Target, a LysR-family helix-turn-helix regulatory protein from Aquisalimonas: MTSLAHPQQGQPTPLPARLPNMQALRAFEAAARSGSFTRAAEELYLTQSAVTYQIRNLEDYLGTSLFQRLHRGIRLTNAGRAVYNDISRGLALIGESLTSVSGAPGATRAISRRMEDAPDPPSA

Starting binder, a nanobody: QVQLVESGGGLVQAGGSLRLSCAASGYTFPISAMGWFRQAPGKEREGVAAMRWSDGSTLYADSVKGRFTISRDKGKNTVYLQMDSLKPEDTATYYCAALTITASFRPTVHWGQGTQVTVSS

The two are predicted to dock like this:
Amino acid sequence: MTSLAHPQQGQPTPLPARLPNMQALRAFEAAARSGSFTRAAEELYLTQSAVTYQIRNLEDYLGTSLFQRLHRGIRLTNAGRAVYNDISRGLALIGESLTSVSGAPGATRAISRRMEDAPDPPSA
Amino acid sequence: QVQLVESGGGLVQAGGSLRLSCAASGYTFPISAMGWFRQAPGKEREGVAAMRWSDGSTLYADSVKGRFTISRDKGKNTVYLQMDSLKPEDTATYYCAALTITASFRPTVHWGQGTQVTVSS
Repeated sequence: MTSLAHPQQGQPTPLPARLPNMQALRAFEAAARSGSFTRAAEELYLTQSAVTYQIRNLEDYLGTSLFQRLHRGIRLTNAGRAVYNDISRGLALIGESLTSVSGAPGATRAISRRMEDAPDPPSA
Repeated sequence: QVQLVESGGGLVQAGGSLRLSCAASGYTFPISAMGWFRQAPGKEREGVAAMRWSDGSTLYADSVKGRFTISRDKGKNTVYLQMDSLKPEDTATYYCAALTITASFRPTVHWGQGTQVTVSS
């Protein structure tokens, strides 16, 4: 009601009260790929309760459940499947970038040395 | 768990051509890079060609530039190595490699079983 007195055209929608964080996306990807909150926790060096909390935070942001409980393990819901490929690809790109800057060795780093380096180790 | 299957190796005369292919399966998406390495008897494994999966950029060893071409079918997670103007020095076992990065941000390299390329003079 009060906005009718002086409406502002062209303003973006308000920032959501809470946004998902990187840990929520990482917990989602690991749990989806492994089929297990316990395995996701082990992979990410988190407790199972921390993984559950992070996934719940993402589900609250999206307004829907991303996993179904099974007799043994978990599986993605339709909503979970709808976002999984893009989230996993996004995380991989972020991880690739961070790894390249930090100087950690690996095939991607050898490749992304910007075409200047030849990956020719000397013969033993 | 990513599984890599190479094919296309064989025996060829110097100056000839071969095309290697490598398909990634087992669907631990996503792949960050794929490439080719080779190892001749008594020598260390060396990089030949590689491709960054996100943008398709490539890298070649100096010894194969202008003769070898790496390419891909992004929809099938498959990488190819077109090898032209082959020399006896190219004789080696050729290995496909794939790099994956998941939520842990720990790069993991996966290797194929290798395919033999023999170039006779």

Both chains are numbered sequentially, without an antibody numbering scheme. All structures and outcomes here are computed, and none has been measured.

The site is mostly helical. The binder's CDR3 loop lays I101, F105 and P107 against the target helix spanning L91 to T99, while its T102, A103 and R106 hydrogen bond to target R26, E29, R33, E43 and Y45. In CDR1, P30 rests on target S88, R89 and A92, and in CDR2, R52 forms a salt bridge with target E96. Each design is compared with the baseline, the best design so far, which begins as the starting nanobody.

## Design 1

What do F29N and A103L do to the starting binder? They are predicted to impair binding severely, and no reliable pose emerges. Binder F29 only grazed target E29 and Y84, but A103 sat against target R26 and E29, hydrogen bonding through its backbone. Leucine may crowd that approach, although neither substitution is tested alone.

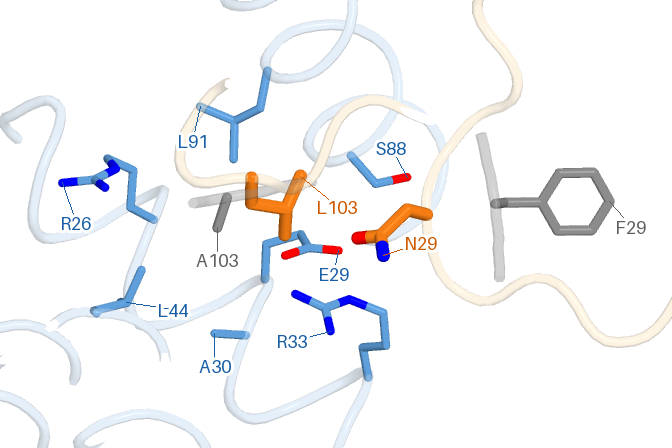
A103L and F29N overlaid on the earlier pose near target R26, E29 and R33, with old side chains gray, new ones orange and target residues blue. Each close-up shows one of several predicted models, with close polar atoms joined by dashes; the text follows the consensus of the predictions, so the two can differ.

## Design 2

How does the binder respond to S57E and T58A in CDR2? Predicted affinity falls sharply, and the model cannot place the binder with confidence. Neither original residue held a steady target contact, so the contacts leave this result unexplained.

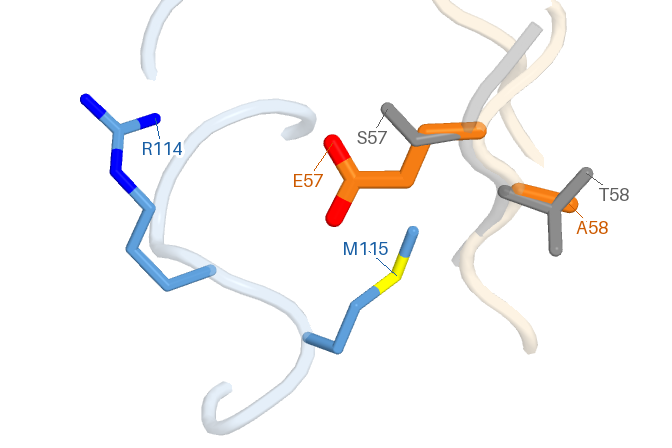
S57E and T58A overlaid on the earlier pose, with target R114 and M115.

## Design 3

What follows from combining S32I, A33F, A50S and R106Y? The design is far inferior by the score, with no dependable pose. Binder S32 and A33 lay at the fringe of target A92, E96 and I111, A50 had no steady partner, and R106 hydrogen bonded to target Y45. Added bulk or the loss of arginine could be responsible.

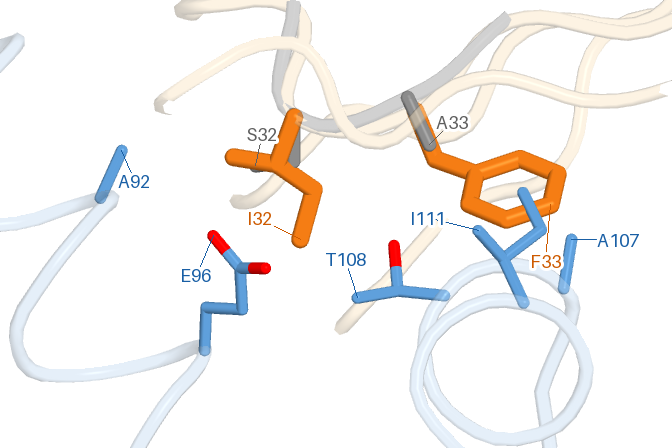
A33F and S32I overlaid on the earlier pose near target A92, E96 and I111.

## Design 4

What is the effect of D55S alone? It is predicted to destabilize the complex greatly, leaving the pose uncertain. Binder D55 had no steady target contact. Aspartate often supports tight turns, so it may help shape CDR2, but the contacts offer no explanation.

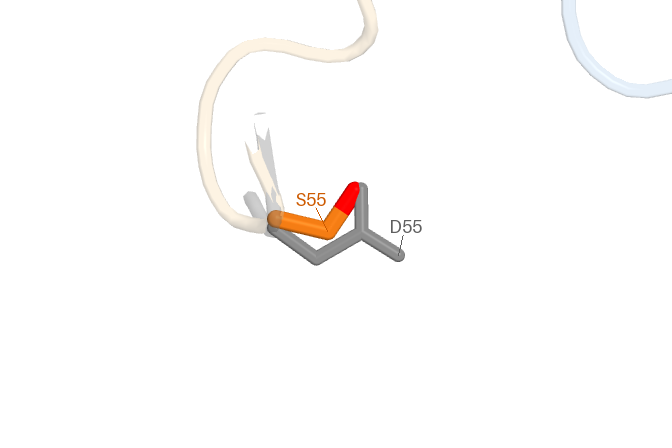
D55S overlaid on the earlier pose, with no target residue near enough to draw.

## Design 5

Where do T28S and F29H leave the binder? Predicted affinity is essentially unchanged, and the baseline stays. The binder's S28 gains a backbone hydrogen bond to target Y84, and H29 leans on target R33. Binder R52 and L99 also meet target I111 and R114, respectively. Additional contacts need not amount to a better design.

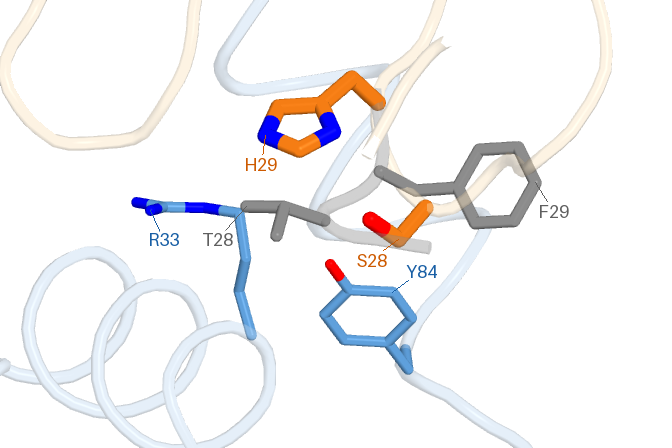
F29H and T28S beside target R33 and Y84.

## Design 6

How does M34W, in CDR1, fare? It is predicted to improve binding and becomes the baseline. Methionine brushed target I111, and tryptophan only brushes target M115. Binder L99 gains contact with target R114, while T102 loses its hydrogen bond to target E43. These shifts hardly explain the gain. Position 34 usually faces a nanobody's core, so the larger ring may act by adjusting the loops.

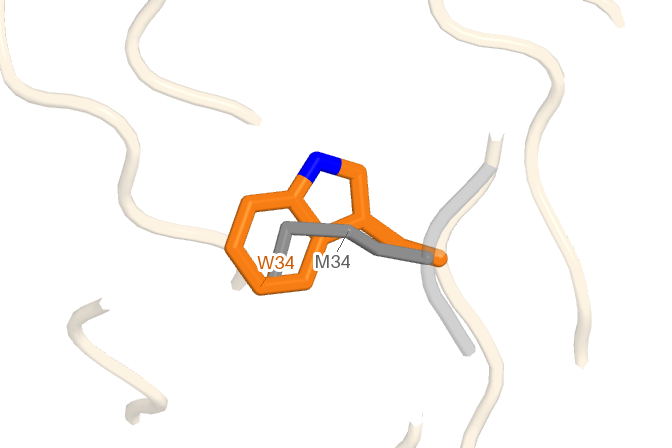
M34W, with the old binder overlaid on the new pose and no target residue near enough to draw.

## Design 7

What happens when T102N and P107G enter CDR3? Predicted affinity is much lower, and the binder has no convincing placement. Its T102 both hydrogen bonded to and pressed against target R33, while P107 lay on target R114 in this baseline. Asparagine lacks threonine's branched shape and glycine lacks proline's rigidity, so either could unsettle the loop.

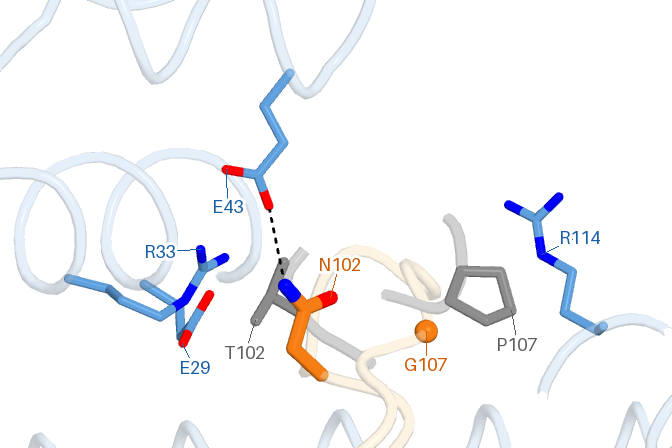
T102N and P107G with target E29, R33, E43 and R114.

## Design 8

How do W34F and S57R compare with the baseline? They are far inferior by the score and yield no trustworthy pose. Binder W34 made only a glancing contact with target M115, while S57 hydrogen bonded to target T108. A long, charged side chain may fit poorly at 57, as design 2 also suggests, but both designs include a second substitution.

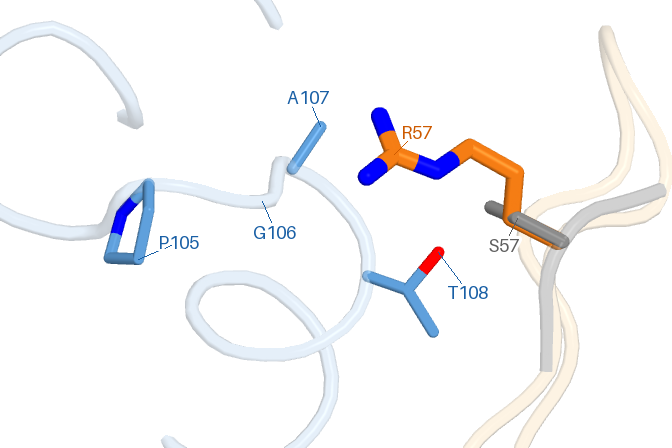
S57R overlaid on the earlier pose near target A107 and T108.

## Design 9

What does F29T do by itself? Predicted affinity holds about level, so the baseline is kept. The binder's phenylalanine lay against target R33, which threonine scarcely reaches, and binder T102 regains its hydrogen bond to target E43. The aromatic ring appears dispensable here.

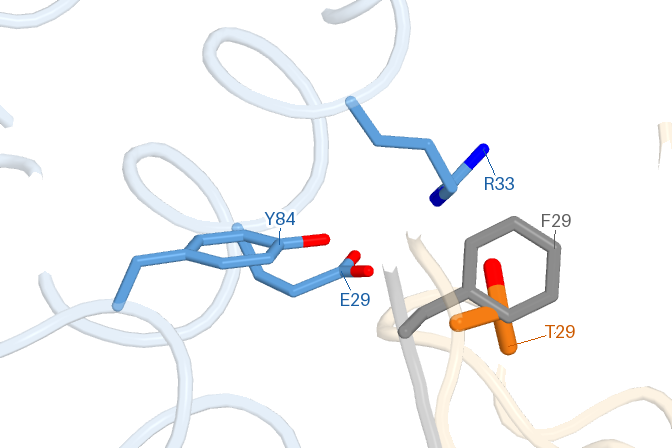
F29T near target E29, R33 and Y84.

## Design 10

What comes of S32A, G35Y, L59T and I101V together? They are predicted to destabilize the complex severely, and the pose is unresolved. Binder S32 and G35 were marginal contacts, but L59 rested on target T108 and R109, and I101 on target A92, G95 and E96. Shortening those two could weaken packing, while tyrosine at 35 could introduce crowding.

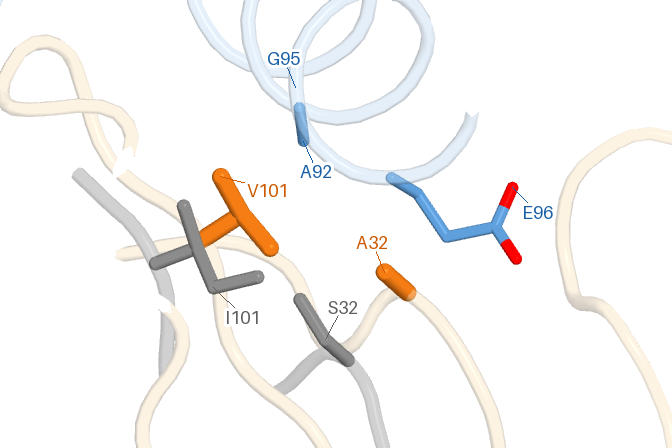
I101V and S32A beside target A92, G95 and E96.

## Design 11

How does the interface take L99T and F105V? Predicted affinity drops steeply, with no credible pose. Binder L99 contacted target I111, R114 and M115, and F105 covered target L91, I94, G95 and L98. Glycine leaves a hollow on a helix surface that a ring can fill. Both replacements offer less hydrophobic surface, a plausible cause of the decline.

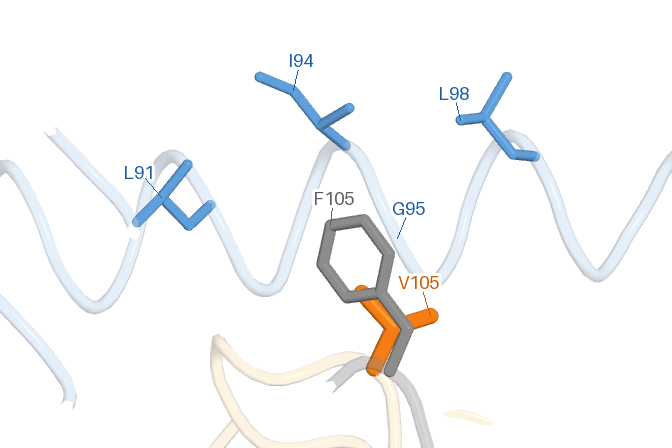
F105V with target L91, I94, G95 and L98.

## Design 12

What if CDR3 receives I101L, T102M, A103Y and R106A? The result is far inferior by the score and cannot be positioned reliably. Binder I101 lay on the helix around target G95. Methionine and alanine cannot reproduce the side-chain hydrogen bonds from binder T102 to target R33 and from R106 to target Y45, and tyrosine adds bulk beside target R26 and E29. Any of these might contribute.

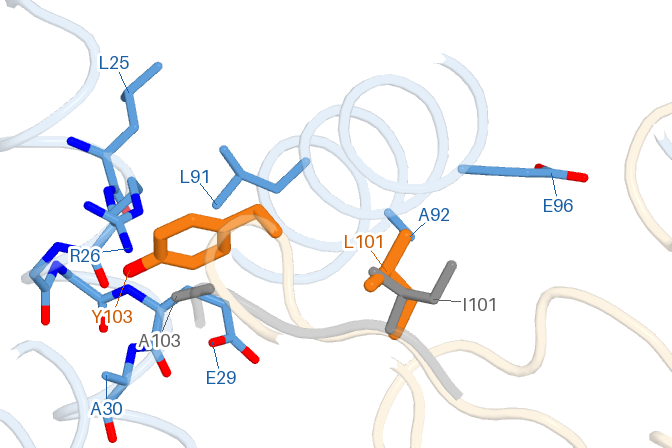
A103Y and I101L overlaid on the earlier pose near target R26, E29, A92 and E96.

## Design 13

What is the result of T28V, F29V, T102E and S104Y? Binding is predicted to be greatly impaired, and no clear pose forms. Binder T28 made a backbone hydrogen bond to target Y84, F29 and T102 met target R33, and S104 touched target E43. Glutamate might pair with R33, but target E29 and E43 could repel it. The four effects cannot be separated.

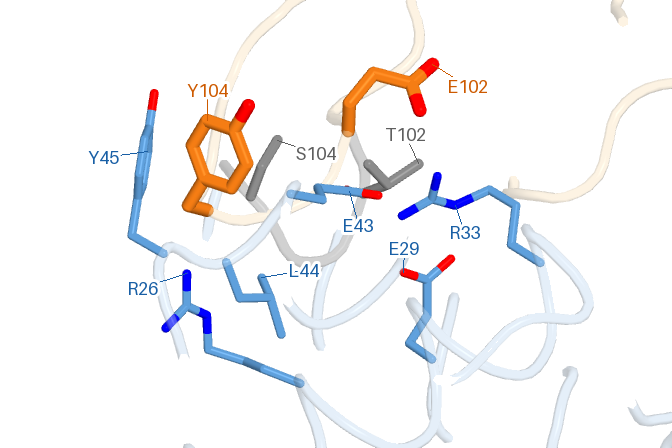
S104Y and T102E overlaid on the earlier pose near target E29, R33, E43 and Y45.

## Design 14

How do S54L, S57A, L99I and T102S perform? Predicted affinity is far lower, with the binder's placement in doubt. Its S54 merely skimmed target L93 and E96. Alanine removes the hydroxyl at 57, where the binder hydrogen bonded to target T108. Isoleucine reshapes the contact near target M115, and serine removes a methyl group beside target R33. Several small losses may add up.

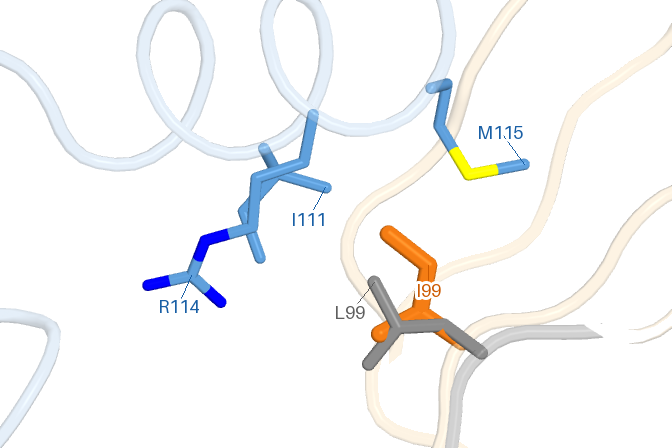
L99I with target I111, R114 and M115.

## Design 15

What does I101L do on its own? It is predicted to destabilize the complex markedly, again without a reliable pose. Binder I101 fitted against target A92, G95 and E96. Leucine has the same atoms but branches farther from the backbone, so exact shape seems to matter more than hydrophobicity. This substitution could by itself account for design 12.

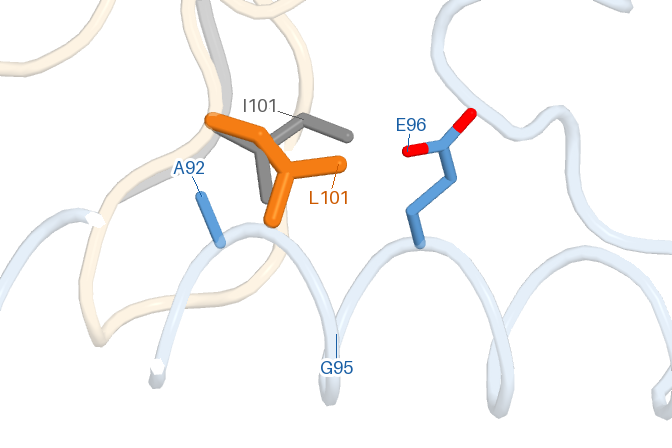
I101L against target A92, G95 and E96.

## Design 16

What changes with Y27Q and L59Y? Predicted affinity rises, and this design becomes the baseline, retaining W34. Binder Q27 just reaches target R33, where tyrosine had no steady contact. Y59 keeps leucine's contacts with target T108 and R109 and adds S112. Binder A50 also meets target S112 and P107 meets target V101, while R52 leaves target A107 and L99 leaves target R114. Broader coverage by the ring may help, though the pair shares the credit.

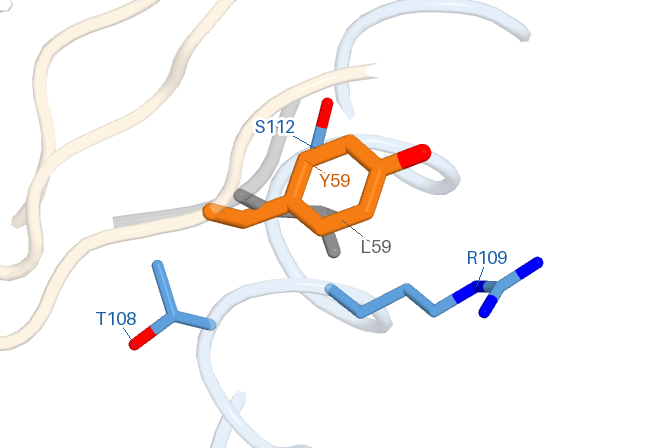
L59Y beside target T108, R109 and S112.

## Design 17

How does S32I fare alone on this baseline? Predicted affinity is lower, so it is not adopted. Binder S32 grazed target A92 and E96, whereas isoleucine presses on E96, and binder P107 loses target V101. Isoleucine may fit awkwardly in this version of CDR1, but the contacts do not establish why.

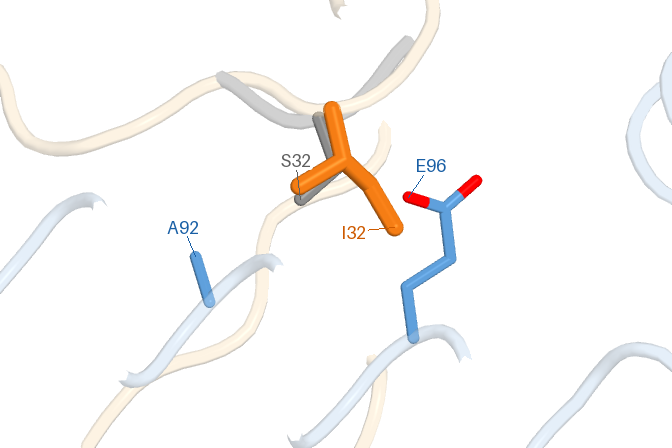
S32I near target A92 and E96.

## Design 18

What happens with F29T, P30G, S32I and S54R together? The design is superior by the score and becomes the baseline. Binder T29 trades phenylalanine's contact with target R33 for packing against target N85, a hydrogen bond to S88 and a backbone hydrogen bond to R89. G30 touches target S88 and R89 more lightly than proline did, I32 lies on target A92 and E96, and R54 skims target L93, E96, S97 and S102.

Binder Q27 now packs against target R33, T28 bonds through its backbone to target R89, and A103 gains target A30, although P107 loses target V101. Separately, on their respective baselines, F29T was neutral and S32I unfavorable. Glycine may free CDR1 to accommodate them, but no design isolates its role or that of R54.

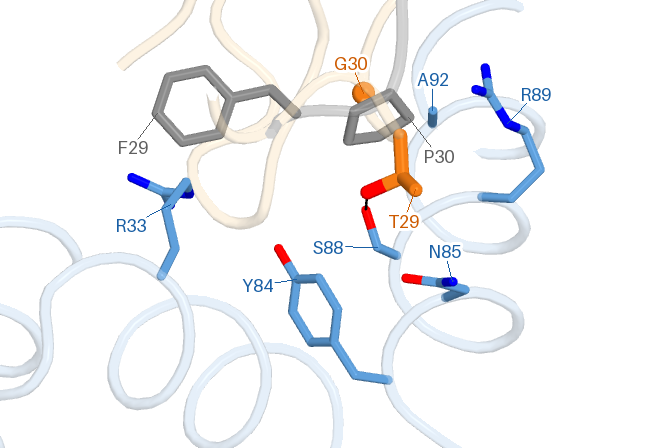
F29T and P30G with target R33, N85, S88, R89 and A92.

## The best design

Design 18 is the best overall, with a confidently modelled interface and much higher predicted affinity than the start. It carries Y27Q, F29T, P30G, S32I, M34W, S54R and L59Y.

Its sequence is: QVQLVESGGGLVQAGGSLRLSCAASGQTTGIIAWGWFRQAPGKEREGVAAMRWRDGSTYYADSVKGRFTISRDKGKNTVYLQMDSLKPEDTATYYCAALTITASFRPTVHWGQGTQVTVSS

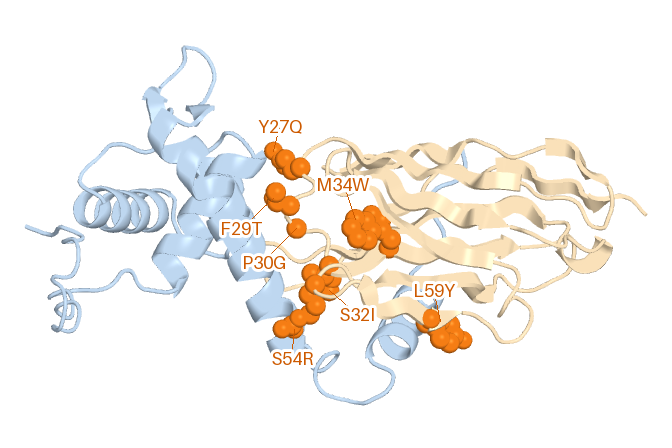
The whole final complex, with the target pale blue, the binder pale orange and side chains that differ from the start as orange spheres.

## What this target wants

The predictions favor keeping CDR3 intact. Binder I101 and F105 supply closely fitted hydrophobic side chains around target G95, and L99 meets target M115. Small residues at binder 102 to 104 face target R26, E29, R33 and E43, with threonine at 102 providing a hydrogen bond. Every design altering CDR3 fared much worse, although only I101L was isolated.

In CDR2, the favored binder has R52 paired with target E96, W53 against target R89 and L93, a small hydroxyl at 57 for target T108, and an aromatic at 59 reaching target S112. Its framework also participates, with F37 on target M115 and E116, R45 paired with target D120, and W111 on target P121.

In CDR1, the predictions favor tryptophan at 34 and a combination of Q27, T29, G30 and I32 that hydrogen bonds to target R33, S88 and R89. They argue against leucine at binder 101, serine at 55, and isoleucine at 32 without its accompanying substitutions. Shrinking the hydrophobic contacts or enlarging the small CDR3 residues also looks risky, though that evidence comes from combined substitutions.